Researcher: The site on this NIPSNAP domain-containing protein from bacteria mixes hydrophobic side chains and exposed backbone with charges of both signs. How does an antibody Fv satisfy them all?

Target: MDWGLHERKEGAMIVELRTYRLKAGCCEAFLEAFRAKSMPAHAEIGMKIAGPWVSLEEPDTFFFMRGFPDMESREPMKAKFYEGELWKRELEAQLMPMIVSYEVVLVEMREDGVKWT

Starting Fv: VH: DVQLQESGPSLVKPSQTLSLTCSVTGDSTRYYPISWIRKFPGNRLEYMGYVFDEDVKNYNPSLKSRISITRDTSKNQYYLDLNSVTTEDTATYYCANNFFEYWGQGTLVTVSA VL: DIVLTQSPATLSVTPGNSVSLSCRASQSISSGLHWYQQKSHESPRLLIKAASTRASGIPSRFSGSGSGTDFTLSINSVETEDFGMYFCQQYYKVLVTFGGGTKLEIK

A model of the two together, with the target as the first chain:
Amino acid sequence: MDWGLHERKEGAMIVELRTYRLKAGCCEAFLEAFRAKSMPAHAEIGMKIAGPWVSLEEPDTFFFMRGFPDMESREPMKAKFYEGELWKRELEAQLMPMIVSYEVVLVEMREDGVKWT
Amino acid sequence: DVQLQESGPSLVKPSQTLSLTCSVTGDSTRYYPISWIRKFPGNRLEYMGYVFDEDVKNYNPSLKSRISITRDTSKNQYYLDLNSVTTEDTATYYCANNFFEYWGQGTLVTVSA
Amino acid sequence: DIVLTQSPATLSVTPGNSVSLSCRASQSISSGLHWYQQKSHESPRLLIKAASTRASGIPSRFSGSGSGTDFTLSINSVETEDFGMYFCQQYYKVLVTFGGGTKLEIK
């Protein structure tokens, strides 16, 4: 079964609005790995990313959006990334020790409502 | 500010599944990577694993064939299932946040025929 | 696995005296070593994070030092409420491990 190709409503997608709060002093290092490694790996799987954006008010806090073609593809696509070798061999050990907490809001939106990277 | 509390049965029979719940209160708008840790008689601590998201988890290799850690975002609850228990699984079970700054009070689970 | 070896297993001290507890890692963990106190019938309490930084609310009589493989928890002028178990813990690798503990008891 192809994750992103079964059937899409025109212009609609499922988006996670995510906030990560990091250990003090970790934001720059986290985002370096996020931009260089996490984002390309997400794109390769077919997940879309917008951001990241650093909070102007809370230290070591950033926001991003993670987009999926539909609700049915969301869990399988996430599983491909987190069960993948990049996560298991490199990113898990590097990134998880930096994360204090997170928030997720799940929304439906138009694909063209955001500039994806 | 964040409070964690374990709940579940205090007695489980050998070969059954031990099922525990960790409830997080005090900041219901945030989710935490949650770890499970157990303390055996004799004060040895063993890290069991964590869950961050339903697809982001890692288990101690010694338990990998028997353990499942899951969460219910609507209740801000995290679950530990340990299959096929034996008397060697008798321990006090704790949940804790990622940096182990917040621990639950612990719940003693005895595995006995 | 990163093995943490604590010594001594038991340390008897008269209140008012100072003590040092040792934790050795089987490989370098930089400053990724943390110290916990656990009193009877209580949950572990974080004392020192990253080898030397006191956690919020921890009295200044507790201090930590070391890096690499050798770490020390020092308690100056032990108070009666300090008796209990002390554990070191590493979170340098994803697979968290704990030391075997040191029991601090009244002499």
């Amino acid at each position: 079964m192809d994750w992103g190709l079964h059937e899409r409503k025109e212009g609609a997608m499922i988006v996670e609005l995510r906030t990560y709060r990091l250990k003090a002093g970790c934001c720059e290092a986290f985002l370096e790995a996020f931009r260089a490694k996490s984002m390309p790996a997400h794109a390769e799987i077919g997940m879309k990313i917008a951001g990241p954006w650093v909070s102007l008010e809370e230290p070591d806090t950033f926001f991003f959006m993670r987009g999926f073609p539909d609700m049915e593809s969301r869990e399988p696509m996430k599983a491909k990334f987190y069960e993948g070798e990049l996560w298991k061999r490199e990113l898990e050990a590097q990134l998880m020790p930096m994360i204090v907490s997170y928030e997720v809001v799940l929304v439906e939106m138009r694909e063209d409502g955001v500039k994806w990277t | 500010d964040v409070q964690l509390q374990e709940s579940g049965p205090s007695l489980v029979k050998p070969s059954q599944t031990l099922s525990l719940t960790c409830s997080v209160t005090g900041d219901s708008t945030r989710y935490y990577p949650i770890s499970w840790i157990r303390k055996f008689p004799g004060n040895r601590l063993e890290y069991m694993g964590y869950v961050f998201d339903e697809d982001v988890k890692n288990y101690n290799p010694s338990l990998k064939s028997r353990i499942s850690i899951t969460r219910d975002t609507s209740k801000n609850q995290y679950y530990l299932d340990l299959n096929s228990v034996t008397t060697e699984d008798t321990a006090t079970y704790y949940c804790a946040n990622n940096f182990f700054e917040y621990w639950g009070q612990g719940t003693l689970v005895t595995v006995s025929a | 696995d990163i093995v943490l070896t604590q010594s001594p297993a038991t340390l008897s001290v008269t209140p008012g005296n100072s003590v040092s507890l040792s934790c050795r890692a089987s490989q370098s963990i930089s400053s990724g070593l943390h110290w916990y106190q656990q009193k009877s019938h209580e949950s572990p309490r974080l004392l020192i994070k990253a080898a030397s930084t006191r956690a919020s609310g921890i009295p200044s009589r507790f201090s930590g030092s070391g890096s690499g493989t050798d770490f020390t928890l020092s308690i100056n002028s032990v108070e009666t409420e300090d008796f209990g178990m002390y554990f070191c813990q590493q979170y340098y690798k994803v697979l968290v491990t704990f030391g075997g503990g040191t029991k601090l008891e009244i002499k």

Modeller: All structures and changes in binding here are predictions, not measurements. Numbering is sequential along each chain; H: and L: mark the antibody's heavy and light chains, and unprefixed residues are the target's. Each mutant is built on and compared with the baseline, the best design so far.

Researcher: Would you keep or drop H:p.Thr29Gln with H:p.Asp53Phe?

Modeller: Drop it; predicted binding suffers badly. H:Thr29 only grazes Glu103, but H:Asp53 in CDR-H2 forms salt bridges with Arg18 and Lys78, which phenylalanine cannot replace. No reliable pose emerges.

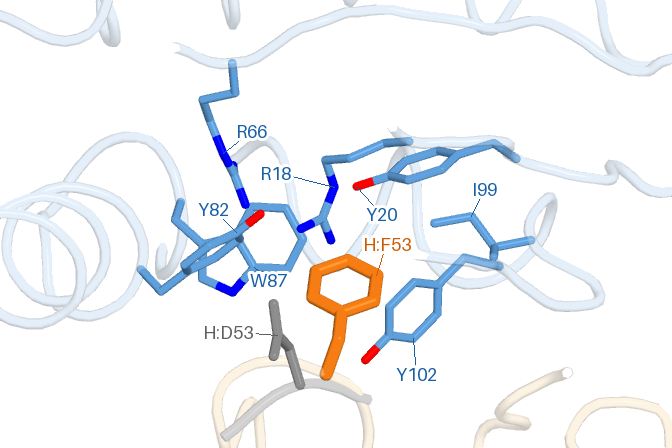
H:p.Asp53Phe near Arg18, Tyr20 and Tyr82, with the old side chain gray, the new orange and target residues blue. Each close-up shows one of several predicted models, with close polar atoms joined by dashes; a bond that most other predictions lack is treated as absent in the text.

Researcher: Do H:p.Tyr32His and H:p.Glu54Tyr make a better binder?

Modeller: No, a far poorer one is predicted. Histidine retains the contact with Ser101, and tyrosine replaces a like charge near Glu75 with packing. These contacts don't explain the loss.

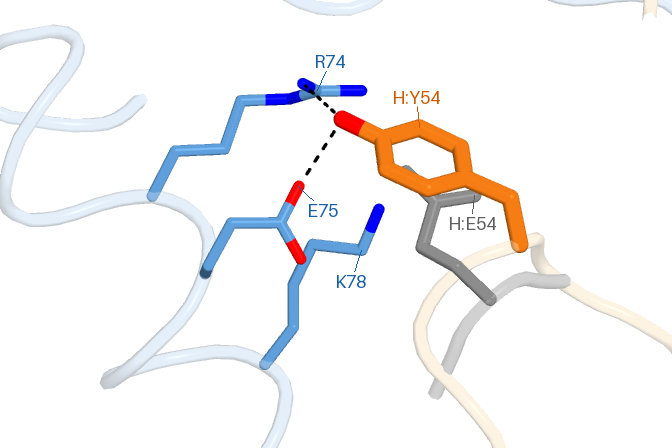
H:p.Glu54Tyr beside Arg74, Glu75 and Lys78.

Researcher: Might H:p.Tyr31Phe with H:p.Tyr50Val bind more poorly?

Modeller: Yes, much poorer binding is expected, and the pose is uncertain. H:Tyr31 pairs backbones with Tyr102, which phenylalanine could still do. H:Tyr50 hydrogen-bonds to Glu92 and lies against Met96, so short, nonpolar valine is the likelier culprit.

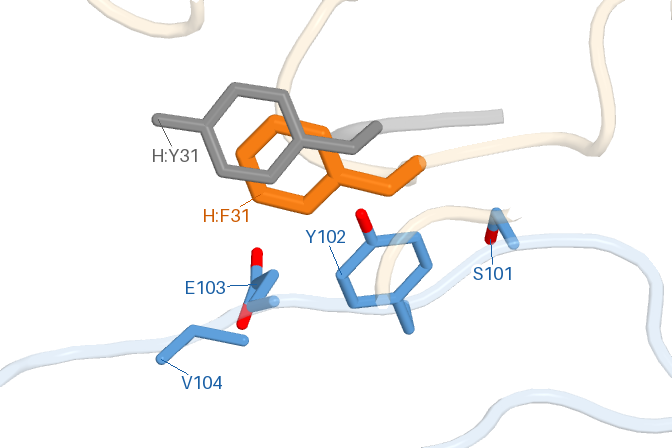
H:p.Tyr31Phe, overlaid on the earlier pose, near Tyr102 and Val104.

Researcher: Keep or drop H:p.Asp55Ser with H:p.Asn98Gly?

Modeller: Keep it; predicted binding improves, making this the baseline. H:Asp55 in CDR-H2 sits near the similarly charged Glu75, whereas serine hydrogen-bonds to it. That relief may outweigh the losses: H:Asn98's bonds to the Met96 and Ile99 backbone, H:Pro33's packing on Met96 and H:Asp53's bridge to Arg18.

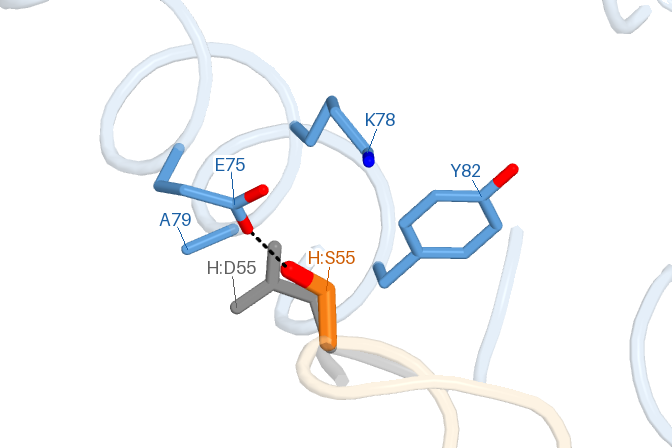
H:p.Asp55Ser beside Glu75, Lys78 and Ala79.

Researcher: Is H:p.Tyr50Met with L:p.Lys93Tyr the better binder?

Modeller: No, it is predicted to be far poorer, with no dependable pose. Methionine is hydrophobic enough for Met96 but lacks tyrosine's hydroxyl for Glu92. L:Lys93 only brushes Ala93, though a ring there could also interfere.

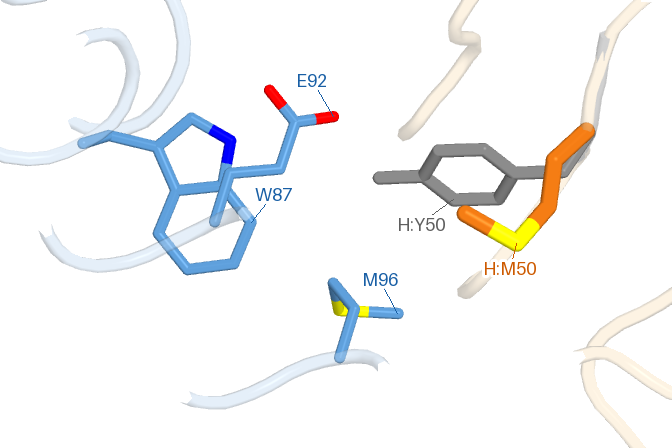
H:p.Tyr50Met, overlaid on the earlier pose, near Trp87, Glu92 and Met96.

Researcher: Might H:p.Pro33Glu with H:p.Val56Phe weaken binding?

Modeller: Yes, a large drop is expected, and the model cannot place the antibody confidently. Glutamate may bring charge beside hydrophobic Ile99 and Val100, which proline skims. Phenylalanine may crowd Tyr82, Trp87 and Met96, where valine fits.

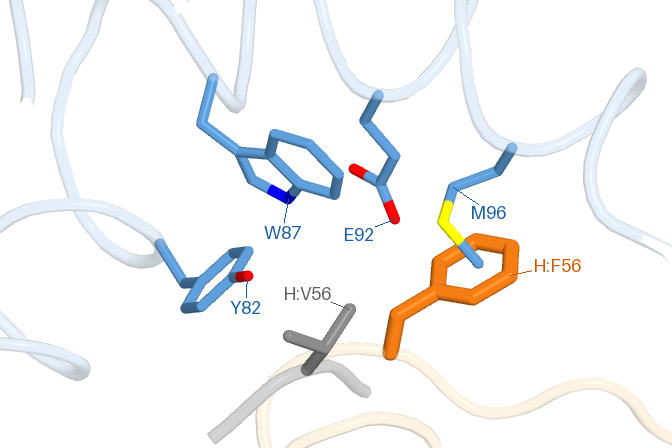
H:p.Val56Phe among Tyr82, Trp87 and Met96.

Researcher: Would you keep H:p.Phe52Trp with L:p.Val94Arg?

Modeller: Drop it; modelled binding suffers. Tryptophan retains phenylalanine's contacts with Met96, Ile99 and Tyr102 and adds Tyr20 and Tyr82. But arginine in CDR-L3 abandons valine's packing on Glu92 and Ala93 and approaches Lys88. That repulsion may cancel any gain.

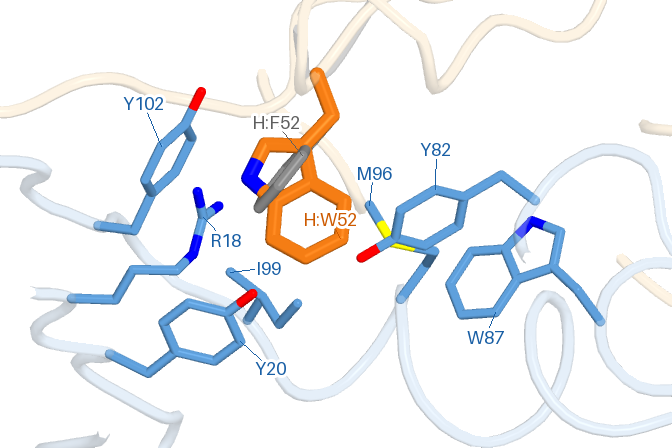
H:p.Phe52Trp among Tyr20, Tyr82, Met96, Ile99 and Tyr102.

Researcher: Do H:p.Tyr50Asp, H:p.Phe52Tyr and L:p.Tyr92Trp improve on the baseline?

Modeller: No, predicted binding is far poorer, without a trustworthy pose. Aspartate would face Glu92 with a like charge instead of a hydrogen-bond donor. H:Tyr52 adds a hydroxyl in largely hydrophobic surroundings, and L:Trp92 enlarges a residue that hardly reaches Ala93. Any could contribute.

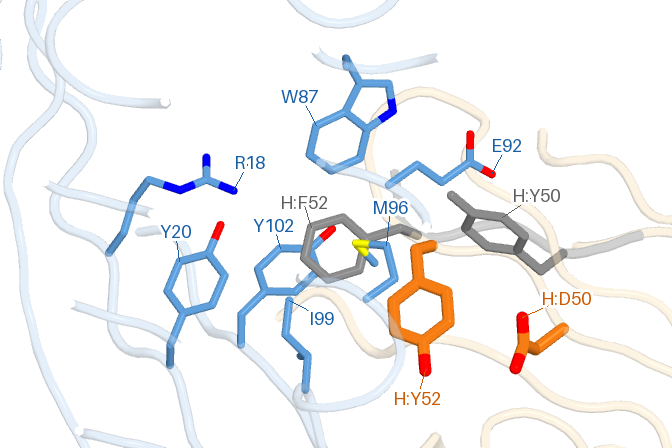
H:p.Phe52Tyr and H:p.Tyr50Asp near Glu92, Met96, Ile99 and Tyr102.

Researcher: Might H:p.Arg30Tyr with H:p.Phe99Gly bind less well?

Modeller: Yes, poorer binding is expected. Tyrosine removes a like charge near Arg21 and adds packing on Tyr102, but forfeits arginine's salt bridge with Glu103. Glycine strips CDR-H3 of a ring resting on Lys23 and Val100, probably leaving a gap.

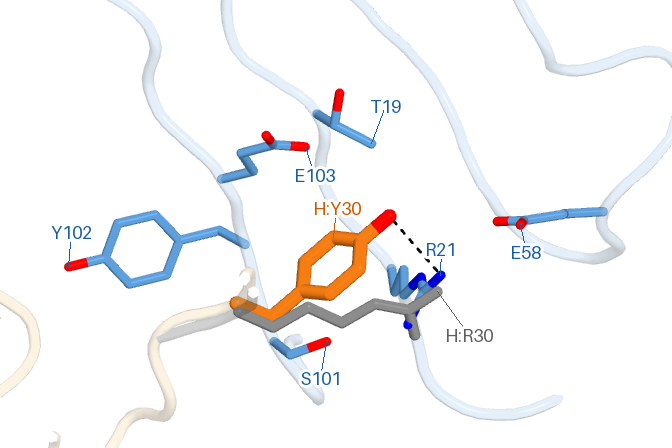
H:p.Arg30Tyr near Arg21, Ser101, Tyr102 and Glu103.

Researcher: Keep or drop H:p.Ser55Lys with L:p.Tyr91Ala?

Modeller: Drop it; computed binding suffers. Lysine might seem to suit Glu75, yet it lies against Ala79 and Tyr82, and serine's hydrogen bond is lost. Alanine also gives up most of L:Tyr91's contact with Pro97.

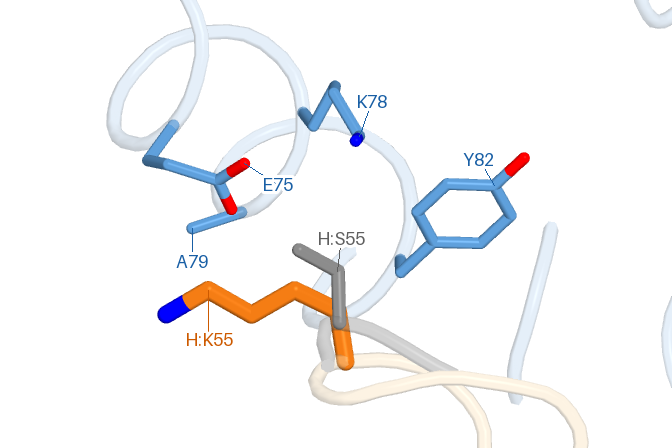
H:p.Ser55Lys near Glu75, Ala79 and Tyr82.

Researcher: Is the mutant with H:p.Tyr31Gln, H:p.Pro33Val and L:p.Lys93Ser a better binder?

Modeller: Yes, it is predicted to be better and becomes the baseline. In CDR-H1, glutamine preserves the backbone pairing with Tyr102 and adds another hydrogen bond to it. Valine packs against Met96 and Ile99 and, having the amide hydrogen proline lacks, can bond to Val100's backbone. L:Ser93, like lysine, scarcely meets Ala93. Elsewhere, H:Asn97 bonds to Val100's backbone and H:Thr29 to Glu103, while H:Arg30 loses its salt bridge. Better pairing with the target's strand plausibly helps, though no mutation is isolated.

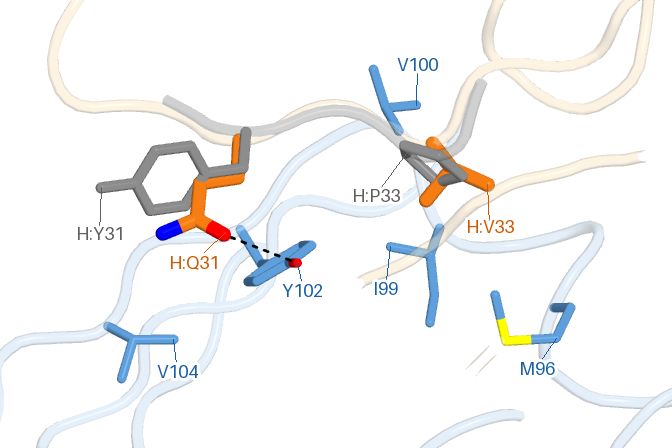
H:p.Tyr31Gln and H:p.Pro33Val along Met96, Ile99, Val100 and Tyr102.

Researcher: Might H:p.Val56Asn with H:p.Glu101Asp bind more poorly?

Modeller: No; it should bind better by prediction, so both carry forward. Asparagine keeps valine's contact with Tyr82 but leaves Trp87. The shorter aspartate in CDR-H3 keeps the salt bridge with Lys23 while shedding some packing. The contacts offer no clear reason for the gain.

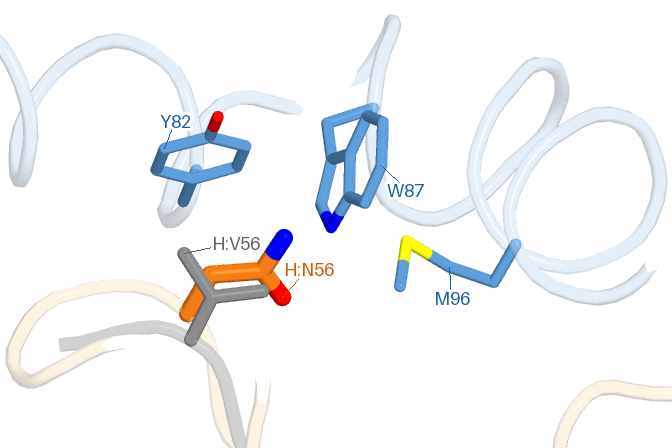
H:p.Val56Asn near Tyr82, Trp87 and Met96.

Researcher: Would you keep H:p.Asp27Gly with H:p.Val33Ala?

Modeller: Drop it; predicted binding suffers. Glycine removes a like charge near Glu103, but alanine loses Ile99 and only grazes Met96, and H:Asn97's bond to Val100 disappears. Valine's branches probably fill space that one methyl cannot.

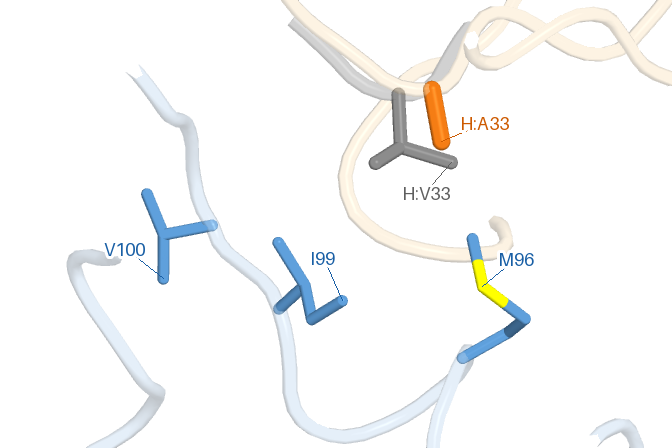
H:p.Val33Ala beside Met96, Ile99 and Val100.

Researcher: Do H:p.Gln31Ser, H:p.Gly98Glu and L:p.Ile29Val give a better binder?

Modeller: No, the prediction is far poorer, and the pose unresolved. Serine may be too short for glutamine's extra bond to Tyr102. H:Gly98 now bonds to Lys23 through its backbone, an arrangement glutamate could disturb. L:Ile29 has no consistent target contact.

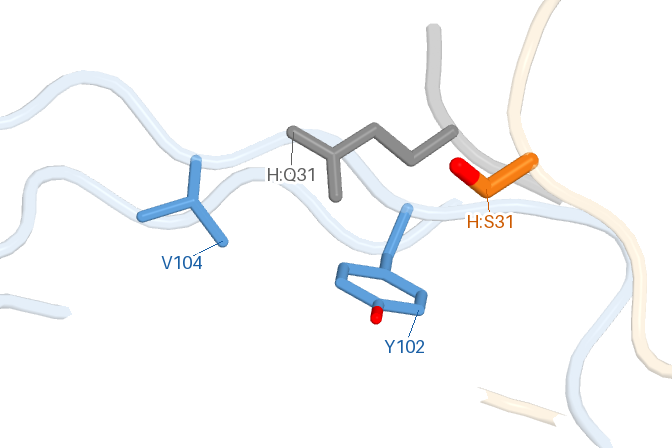
H:p.Gln31Ser near Tyr102 and Val104.

Researcher: Might H:p.Arg30His with H:p.Phe99Leu weaken binding?

Modeller: Yes, much poorer binding is expected. Histidine turns the repulsion with Arg21 into a hydrogen bond, but leucine keeps only Pro97 of phenylalanine's Met96 and Pro97 contacts, and H:Asn97 loses Val100. As with glycine earlier, the missing ring may matter, although both mutants also replace H:Arg30.

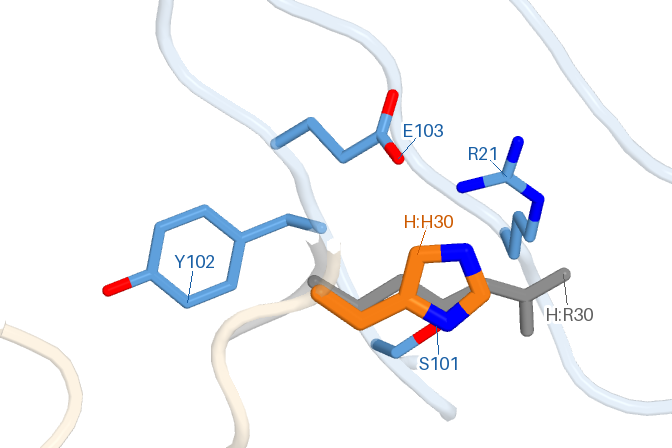
H:p.Arg30His near Arg21, Ser101 and Glu103.

Researcher: Keep or drop the reversions H:p.Val33Pro, H:p.Ser55Asp and H:p.Asp101Glu?

Modeller: Drop them; modelled binding suffers. Proline touches Tyr102 instead of Met96 and Ile99. Aspartate gains a salt bridge with Lys78 but swaps the hydrogen bond to Glu75 for repulsion, while H:Glu101 still pairs with Lys23. The added bridge apparently fails to compensate.

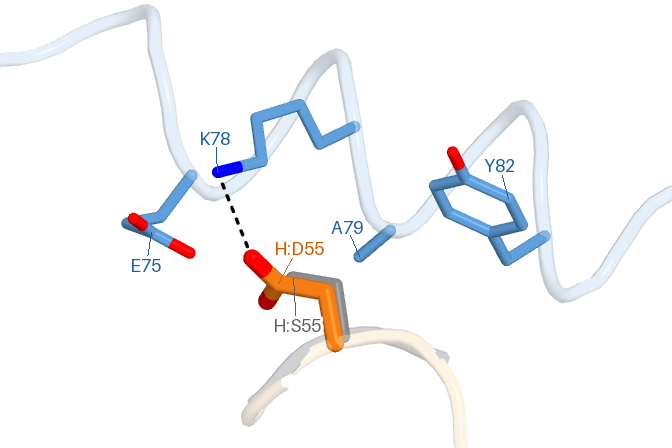
H:p.Ser55Asp near Glu75 and Lys78.

Researcher: Is H:p.Val33Pro with H:p.Asn56Val and H:p.Asp101Glu any better than the baseline?

Modeller: No, it is predicted to be far poorer. H:Val56 regains Trp87, but proline loses Ile99, and glutamate here fails to hold Lys23. H:Phe52 also leaves Tyr20, and H:Glu54 nears Glu75. The cost may be spread across these changes.

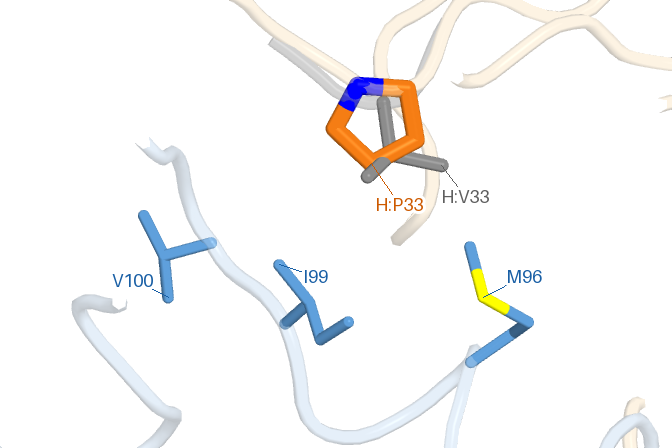
H:p.Val33Pro beside Met96, Ile99 and Val100.

Researcher: Might H:p.Asn58Glu with H:p.Asp101Thr bind more poorly?

Modeller: Yes, far poorer binding is expected, with no convincing pose. H:Asn58 hydrogen-bonds to Glu92, which glutamate would probably repel, and neutral threonine cannot form H:Asp101's salt bridge with Lys23.

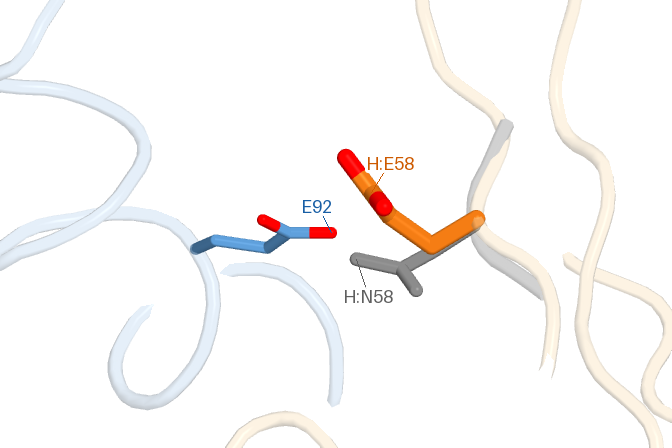
H:p.Asn58Glu, overlaid on the earlier pose, near Glu92.

Researcher: Which design comes out best overall?

Modeller: The one carrying H:p.Tyr31Gln, H:p.Pro33Val, H:p.Asp55Ser, H:p.Val56Asn, H:p.Asn98Gly, H:p.Glu101Asp and L:p.Lys93Ser. It is predicted to bind far better than the start, with a confidently modelled interface.

Final Fv: VH: DVQLQESGPSLVKPSQTLSLTCSVTGDSTRQYVISWIRKFPGNRLEYMGYVFDESNKNYNPSLKSRISITRDTSKNQYYLDLNSVTTEDTATYYCANGFFDYWGQGTLVTVSA VL: DIVLTQSPATLSVTPGNSVSLSCRASQSISSGLHWYQQKSHESPRLLIKAASTRASGIPSRFSGSGSGTDFTLSINSVETEDFGMYFCQQYYSVLVTFGGGTKLEIK

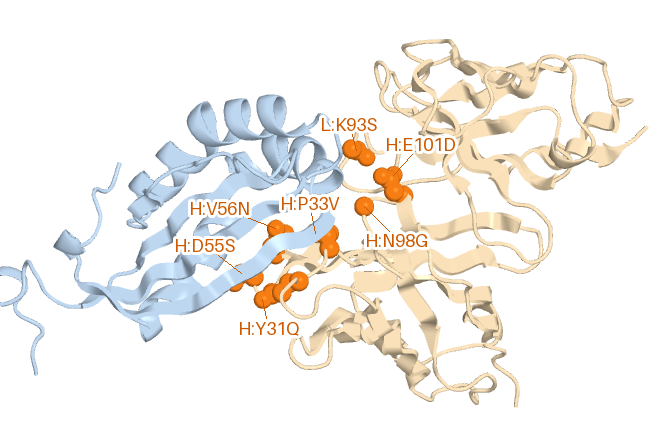
The whole final complex, with the target pale blue, the binder pale orange and side chains that differ from the start as orange spheres.

Researcher: What does this target want from a binder?

Modeller: The predictions favor covering Met96, Pro97 and Ile99 with branched H:Val33 and the rings of H:Phe52, H:Phe99 and L:Tyr91. Along the strand, they favor hydrogen bonds from H:Gln31 to Tyr102 and from H:Asn97 to Val100's backbone, with glycine next door at H:98.

Around that core, they favor neutral donors facing the acids, H:Tyr50 and H:Asn58 for Glu92 and H:Ser55 for Glu75. Aspartates at H:53 and H:101 meet Lys78 and Lys23, and modestly sized H:Asn56 sits beside Tyr82.

They disfavor shrinking the core side chains, replacing H:Tyr50, and adding acids near Glu75 or Glu92 or a positive charge near Lys88. Because every mutant combines mutations, these preferences for individual positions remain inferences.